The binding site on this BolA protein from Pseudomonadota poses a mixed chemical problem. A single helix presents small aliphatic groups beside a histidine, a tyrosine and a positively charged arginine, so a binder must cover nonpolar surface while leaving polar groups with suitable partners. All structures and binding outcomes described here are model predictions, untested by any assay.

Target sequence: MTVIDEIRDRLAVLNPLSIEIEDDSALHAGHAGAKGGGGHYRMTMVSDAFIGKNTVARHRLIYGALGELMRTRIHALAIRALTAEEANTQPTRKEL

Starting minibinder, 63 residues: MPKRKMSEDEFDRELHRALERAKRRGPPTRARAERIYRLFRPYAPPGYPPTPQFVYDIMKALQ

Folding the sequences together gives this model.
Amino acid sequence: MTVIDEIRDRLAVLNPLSIEIEDDSALHAGHAGAKGGGGHYRMTMVSDAFIGKNTVARHRLIYGALGELMRTRIHALAIRALTAEEANTQPTRKEL
Amino acid sequence: MPKRKMSEDEFDRELHRALERAKRRGPPTRARAERIYRLFRPYAPPGYPPTPQFVYDIMKALQ
């Protein structure tokens, strides 16, 4: 079971409408972080669980669901946590 | 002296405010995340995941 598969499994408790995950580890090969084990991931997650919650609260929910993966398998995780409404009105075009 | 624990909602709000202020003063770094983490750690409710990495990830997300 890949790390990405485990991430999807853990986040199912938040009833995601979608989860996009990219493994960015190749872009970070040779950095000290990459030598420490664990991968670099970028994730966009859409869920109604984020309605009414600020960025800290959304990260709290995600970290809670991922549990030990954040300590063992994930070295870095860049998170975009959106509601369905936000995903429809603010797609990823602002990020370069 | 022992620190009073915040509720989850209170901690979410106060950390968010602190990280928004930090955004205006410079880029996210692990050292800055560590300092903010240490300021907030005594107030974290049970089960809250207050780690330097948690703070750093949010600092980056707010950019």

At the outset, the binder's first helix places Glu8 and Asp12 against target Arg60, and Leu15 and His16 against target Val56. A loop contributes Tyr48 and Pro49. The third helix lays Phe54, Asp57, Ile58 and Leu62 along the target surface between Thr55 and Tyr63.

## Design 1: position 62

With glutamate in place of Leu62, predicted affinity falls. Both side chains rest on target Thr55 from the end of the third helix. The contact persists, but a carboxylate is probably a poorer neighbor than leucine for the threonine methyl group. The starting design remains the current lead.

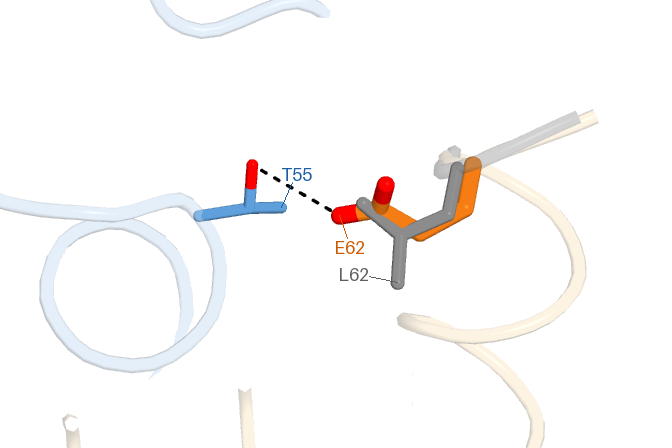
Glutamate (new side chain, orange) in place of binder Leu62 (old side chain, gray), beside target Thr55 (blue). Here and below, any dashes link polar atoms that lie close in one sampled model; some don't hold up in repeat predictions, and the text doesn't count them.

## Design 2: position 58

Methionine in place of Ile58 underperforms badly in silico. Either residue meets target Thr55, Val56 and His59, so the contacts alone do not explain the loss. A long, flexible side chain may fit this spot less well than one that branches close to the backbone.

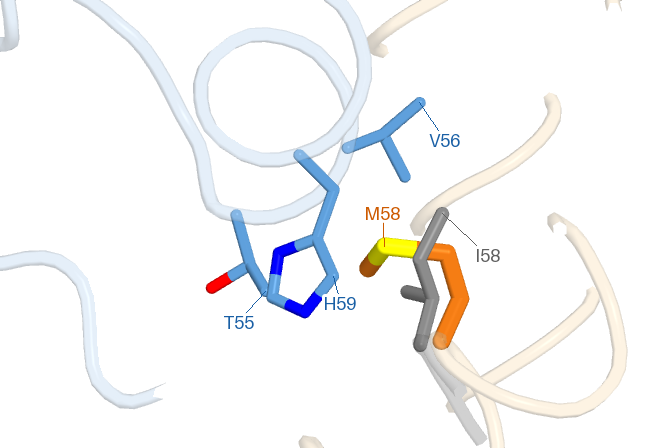
Methionine in place of binder Ile58, with target Thr55, Val56 and His59.

## Design 3: positions 15 and 30

Alanine in place of both Leu15 and Arg30 is inferior by the score. Binder position 15 still touches target Val56, while position 30, in the second helix, has no lasting target contact before or after. Thinner coverage of the valine is a plausible cause, though an effect of the arginine edit on the binder's fold cannot be excluded.

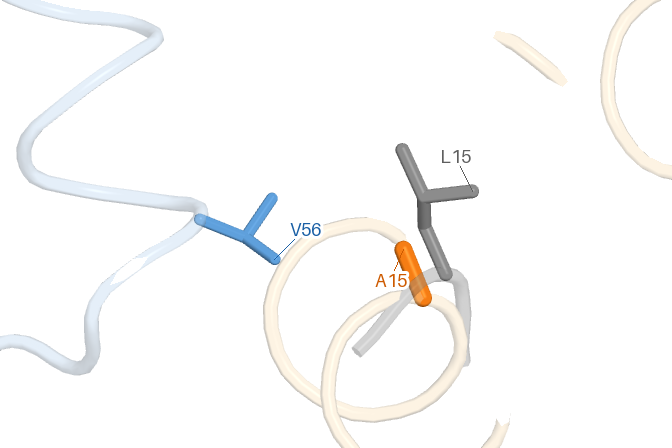
Alanine in place of binder Leu15, with target Val56.

## Design 4: positions 54 and 61

Histidine in place of Phe54, with tyrosine in place of Ala61, is predicted to destabilize the complex. The phenylalanine lies across target Val56, His59, Arg60 and Tyr63. In a shifted pose, the histidine instead meets target Met70 and forms backbone-mediated hydrogen bonds with Tyr63 and His75. The new tyrosine covers target Thr55, His59, Ile79 and Arg80, but binder Ile58 leaves target Val56. The added contacts apparently fail to repay the disrupted packing.

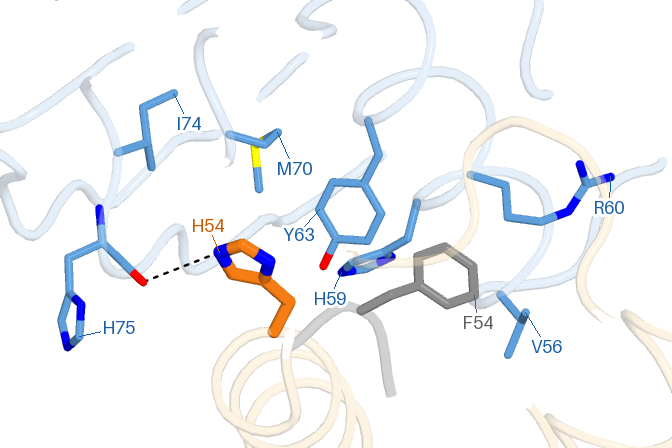
Histidine in place of binder Phe54, with target Val56, His59, Arg60, Tyr63, Met70 and His75.

## Design 5: positions 12 and 57

With isoleucine in place of Asp12 and threonine in place of Asp57, predicted affinity falls sharply. In the current lead, binder Asp12 forms a salt bridge with target Arg60, and binder Asp57 hydrogen-bonds to target Tyr63. The variant cannot be placed reliably, so its contacts are unknown. Isoleucine cannot pair with the arginine's charge, which suggests a cause without isolating one.

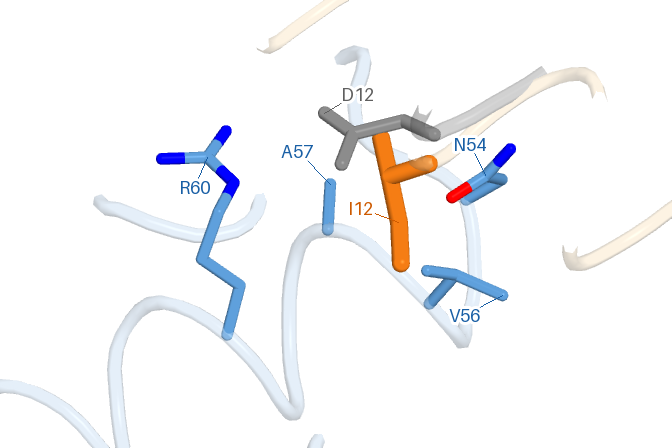
Isoleucine in place of binder Asp12, overlaid on the earlier pose, with target Asn54, Val56, Ala57 and Arg60.

## Design 6: positions 16 and 57

Leucine in place of His16, together with serine in place of Asp57, outperforms the current lead in silico. Leucine retains the contacts with target Asn54 and Val56, and may be a better nonpolar match for the valine. Serine keeps the hydrogen bond to target Tyr63 and also packs against it, perhaps helped by being small and uncharged.

Either edit could supply the gain, and both carry forward. In this new lead, binder Gln53 also lies against target Tyr63 and makes a backbone hydrogen bond to it.

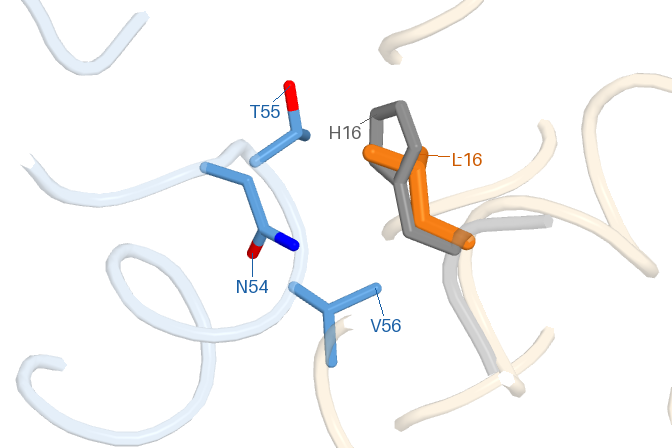
Leucine in place of binder His16, with target Asn54, Thr55 and Val56.

## Design 7: position 61

Serine in place of Ala61 is inferior by the score. Both residues only graze target Thr55, His59 and Ile79, but the bond from binder Gln53 to target Tyr63 disappears. Serine favors helices less than alanine does and gains no hydrogen bond to the target here, so it may simply unsettle the third helix.

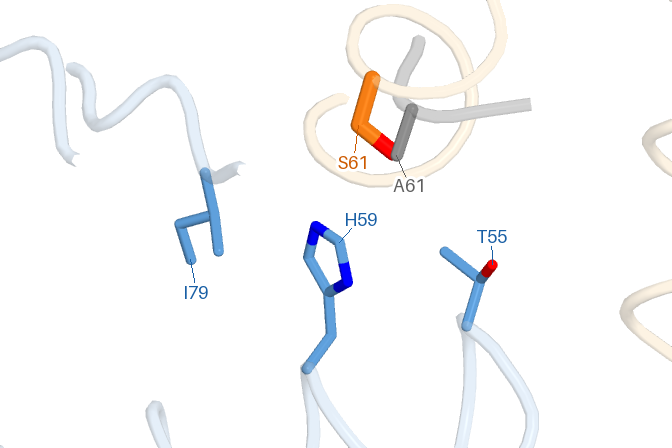
Serine in place of binder Ala61, with target Thr55, His59 and Ile79.

## Design 8: position 16

Phenylalanine in place of Leu16 leaves predicted affinity essentially unchanged. The ring keeps target Asn54 and Val56 and reaches Thr55, which binder Ile58 now also contacts. Binder Gln53, however, loses its bond to target Tyr63. These changes may cancel, and the current lead keeps leucine.

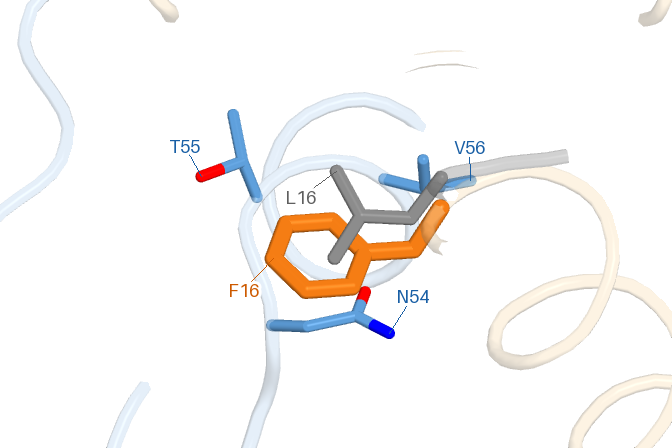
Phenylalanine in place of binder Leu16, with target Asn54, Thr55 and Val56.

## Design 9: positions 57 and 62

Tyrosine in place of both Ser57 and Leu62 is predicted to destabilize the complex severely. Binder position 57 exchanges its hydrogen bond and packing with target Tyr63 for contact with target Ala76. Position 62 now only brushes target Thr55, and the binder's Gln53 bond is lost. The rings seem too bulky to reproduce the original fit, although their separate costs are unknown.

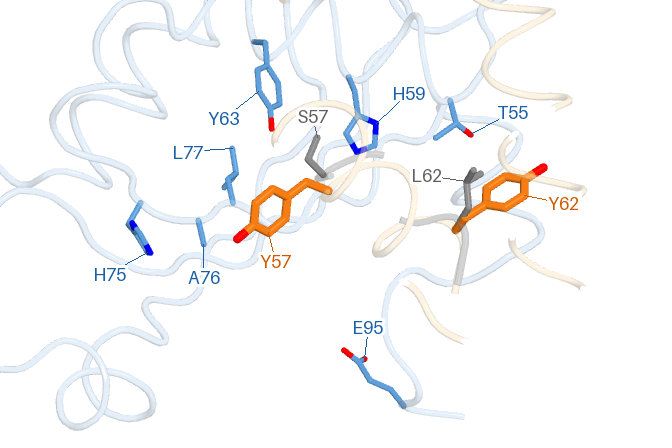
Tyrosine in place of binder Ser57 and Leu62, with target residues including Thr55, Tyr63 and Ala76.

## Design 10: position 54

With aspartate in place of Phe54, predicted affinity falls. Aspartate still touches target Tyr63 and gains a salt bridge with target Arg71, but gives up Val56, His59 and Arg60. Binder Gln53 and Ser57 also lose their hydrogen bonds to the tyrosine. This single edit suggests that broad nonpolar coverage is worth more here than an extra charge pair.

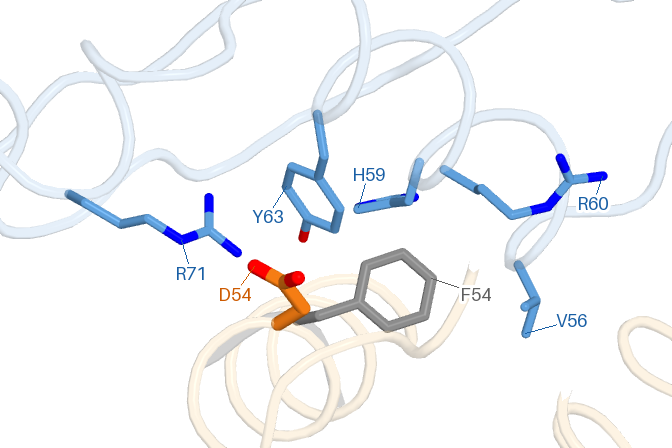
Aspartate in place of binder Phe54, with target Val56, His59, Arg60, Tyr63 and Arg71.

## Design 11: positions 54 and 58

Serine in place of Phe54, combined with valine in place of Ile58, underperforms by a wide margin in silico. Of the phenylalanine's partners, serine retains only target Tyr63, while valine touches only target His59. The binder's loop gains contact with the tyrosine, and binder Ser57 transfers its hydrogen bond to the backbone of target Leu77. Neither edited position now covers target Val56, a likely contributor to the loss.

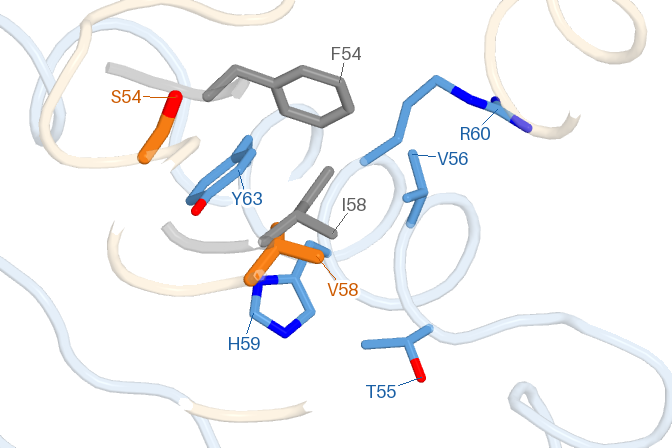
Serine in place of binder Phe54 and valine in place of Ile58, with target Thr55, Val56, His59, Arg60 and Tyr63.

## Design 12: positions 8 and 53

A design with aspartate in place of Glu8 and glutamate in place of Gln53 is inferior by the score. Aspartate still touches target Arg60 but forms no salt bridge, presumably because it is one methylene shorter. Binder Glu53 loses the backbone bond and most of the contact with target Tyr63. Either loss could account for the result.

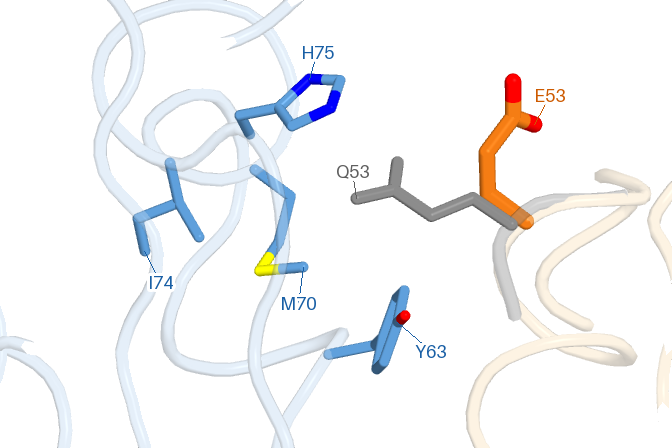
Glutamate in place of binder Gln53, with target Tyr63, Met70, Ile74 and His75.

## Design 13: positions 58 and 61

With serine in place of Ile58 and tryptophan in place of Ala61, predicted affinity falls steeply. Tryptophan spreads over target Thr55, His59, Ile79, Arg80 and Ala81, while serine trades nonpolar packing for a hydrogen bond to target His59. The binder moves, breaking its Glu8 salt bridge and its Gln53 bond. As in design 4, extra contact at the edge appears not to offset disruption at the center.

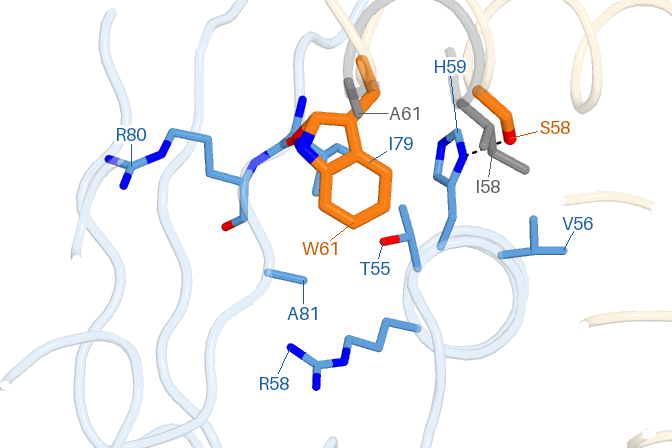
Tryptophan in place of binder Ala61 and serine in place of Ile58, with target Thr55, Val56, His59, Ile79, Arg80 and Ala81.

## Design 14: positions 53 and 63

Valine in place of Gln53, with histidine in place of the binder's terminal Gln63, underperforms in silico. Valine scarcely reaches target Tyr63 and lacks the backbone bond, while histidine adds only glancing contact with target Lys94 and Glu95. The short, branched valine seems the likelier cause, but it is not tested alone.

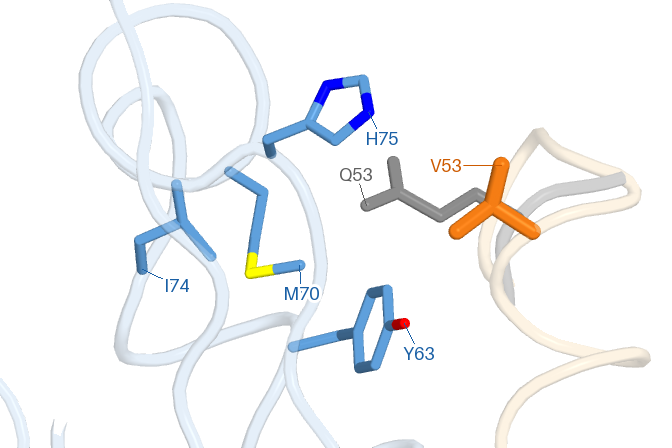
Valine in place of binder Gln53, with target Tyr63, Met70, Ile74 and His75.

## Design 15: position 58

With valine in place of Ile58, predicted affinity rises. Valine keeps target Val56 and His59 and adds Thr55, and binder Ser57 gains a hydrogen bond to target His59. Removing one carbon while preserving the branch may let the helix seat more closely. Design 11 differs from this one only by serine in place of Phe54, which ties its large loss to that edit. Valine joins the current lead.

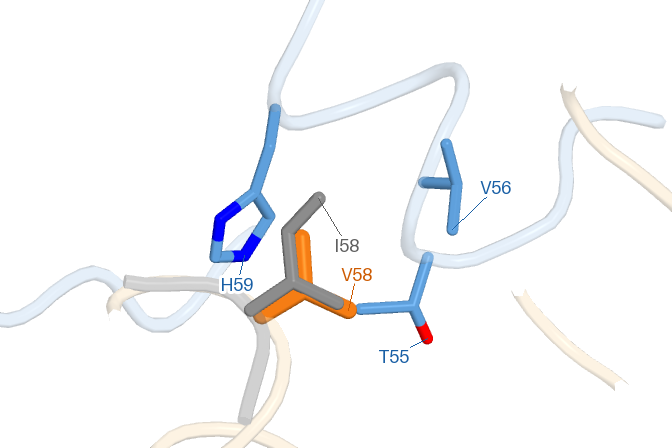
Valine in place of binder Ile58, with target Thr55, Val56 and His59.

## Design 16: positions 50 and 53

Phenylalanine in place of Pro50, with methionine in place of Gln53, is predicted to stabilize the complex. Methionine preserves the packing and backbone bond with target Tyr63 and extends to target Met70, a plausible nonpolar gain. Loop position 50 has no persistent target contact in either form, but could act indirectly, since neighboring Pro49 now meets the tyrosine. Binder Asp12 loses its backbone bond to target Asn54. Both edits are kept, with their separate contributions unresolved.

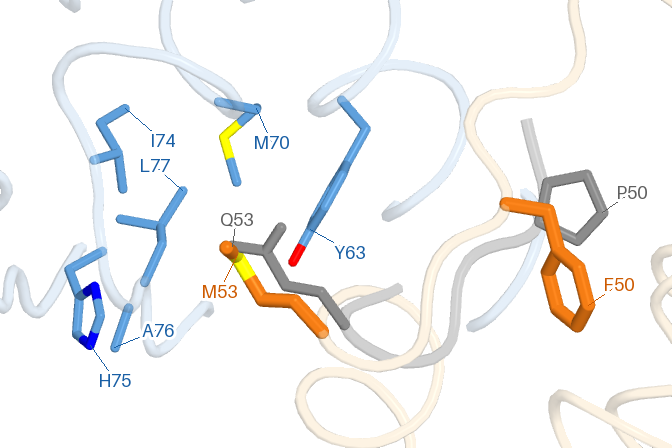
Methionine in place of binder Gln53 and phenylalanine in place of Pro50, with target residues including Tyr63 and Met70.

## The final design and the site's preferences

Design 16 is the best overall, far superior to the start by the score, and its interface is predicted with confidence. It carries Leu16, Phe50, Met53, Ser57 and Val58.

Final sequence: MPKRKMSEDEFDRELLRALERAKRRGPPTRARAERIYRLFRPYAPPGYPFTPMFVYSVMKALQ

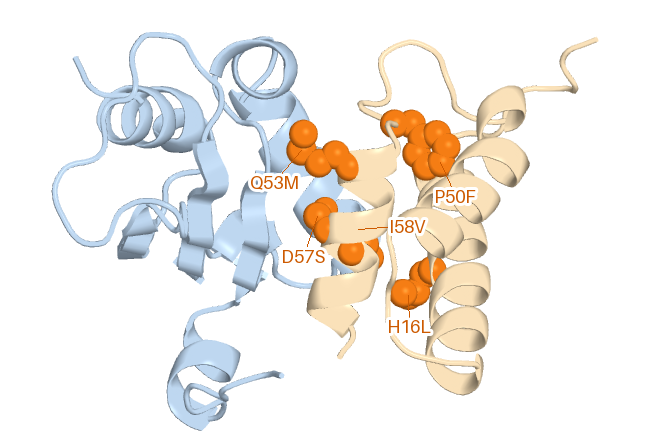
The final complex, with the target pale blue, the binder pale orange and side chains that differ from the start as orange spheres.

The predictions favor a closely fitted nonpolar center. Binder position 54 does best with phenylalanine spanning target Val56, His59, Arg60 and Tyr63, and position 58 with a compact, branched valine. Leucines at binder positions 15, 16 and 62 extend the coverage of target Thr55 and Val56, and position 16 also tolerates phenylalanine.

Around this center, where the evidence comes mostly from paired edits, the favored binders keep Glu8 and Asp12 within salt-bridge reach of target Arg60. They meet target Tyr63 with a small hydrogen-bonding residue at position 57 and a long, uncharged one at position 53, and they retain alanine at position 61. The predictions argue against polar replacements at binder position 54, methionine at 58, negative charge at 62, and combinations that add bulky rings at 57, 61 or 62 while giving up the central packing.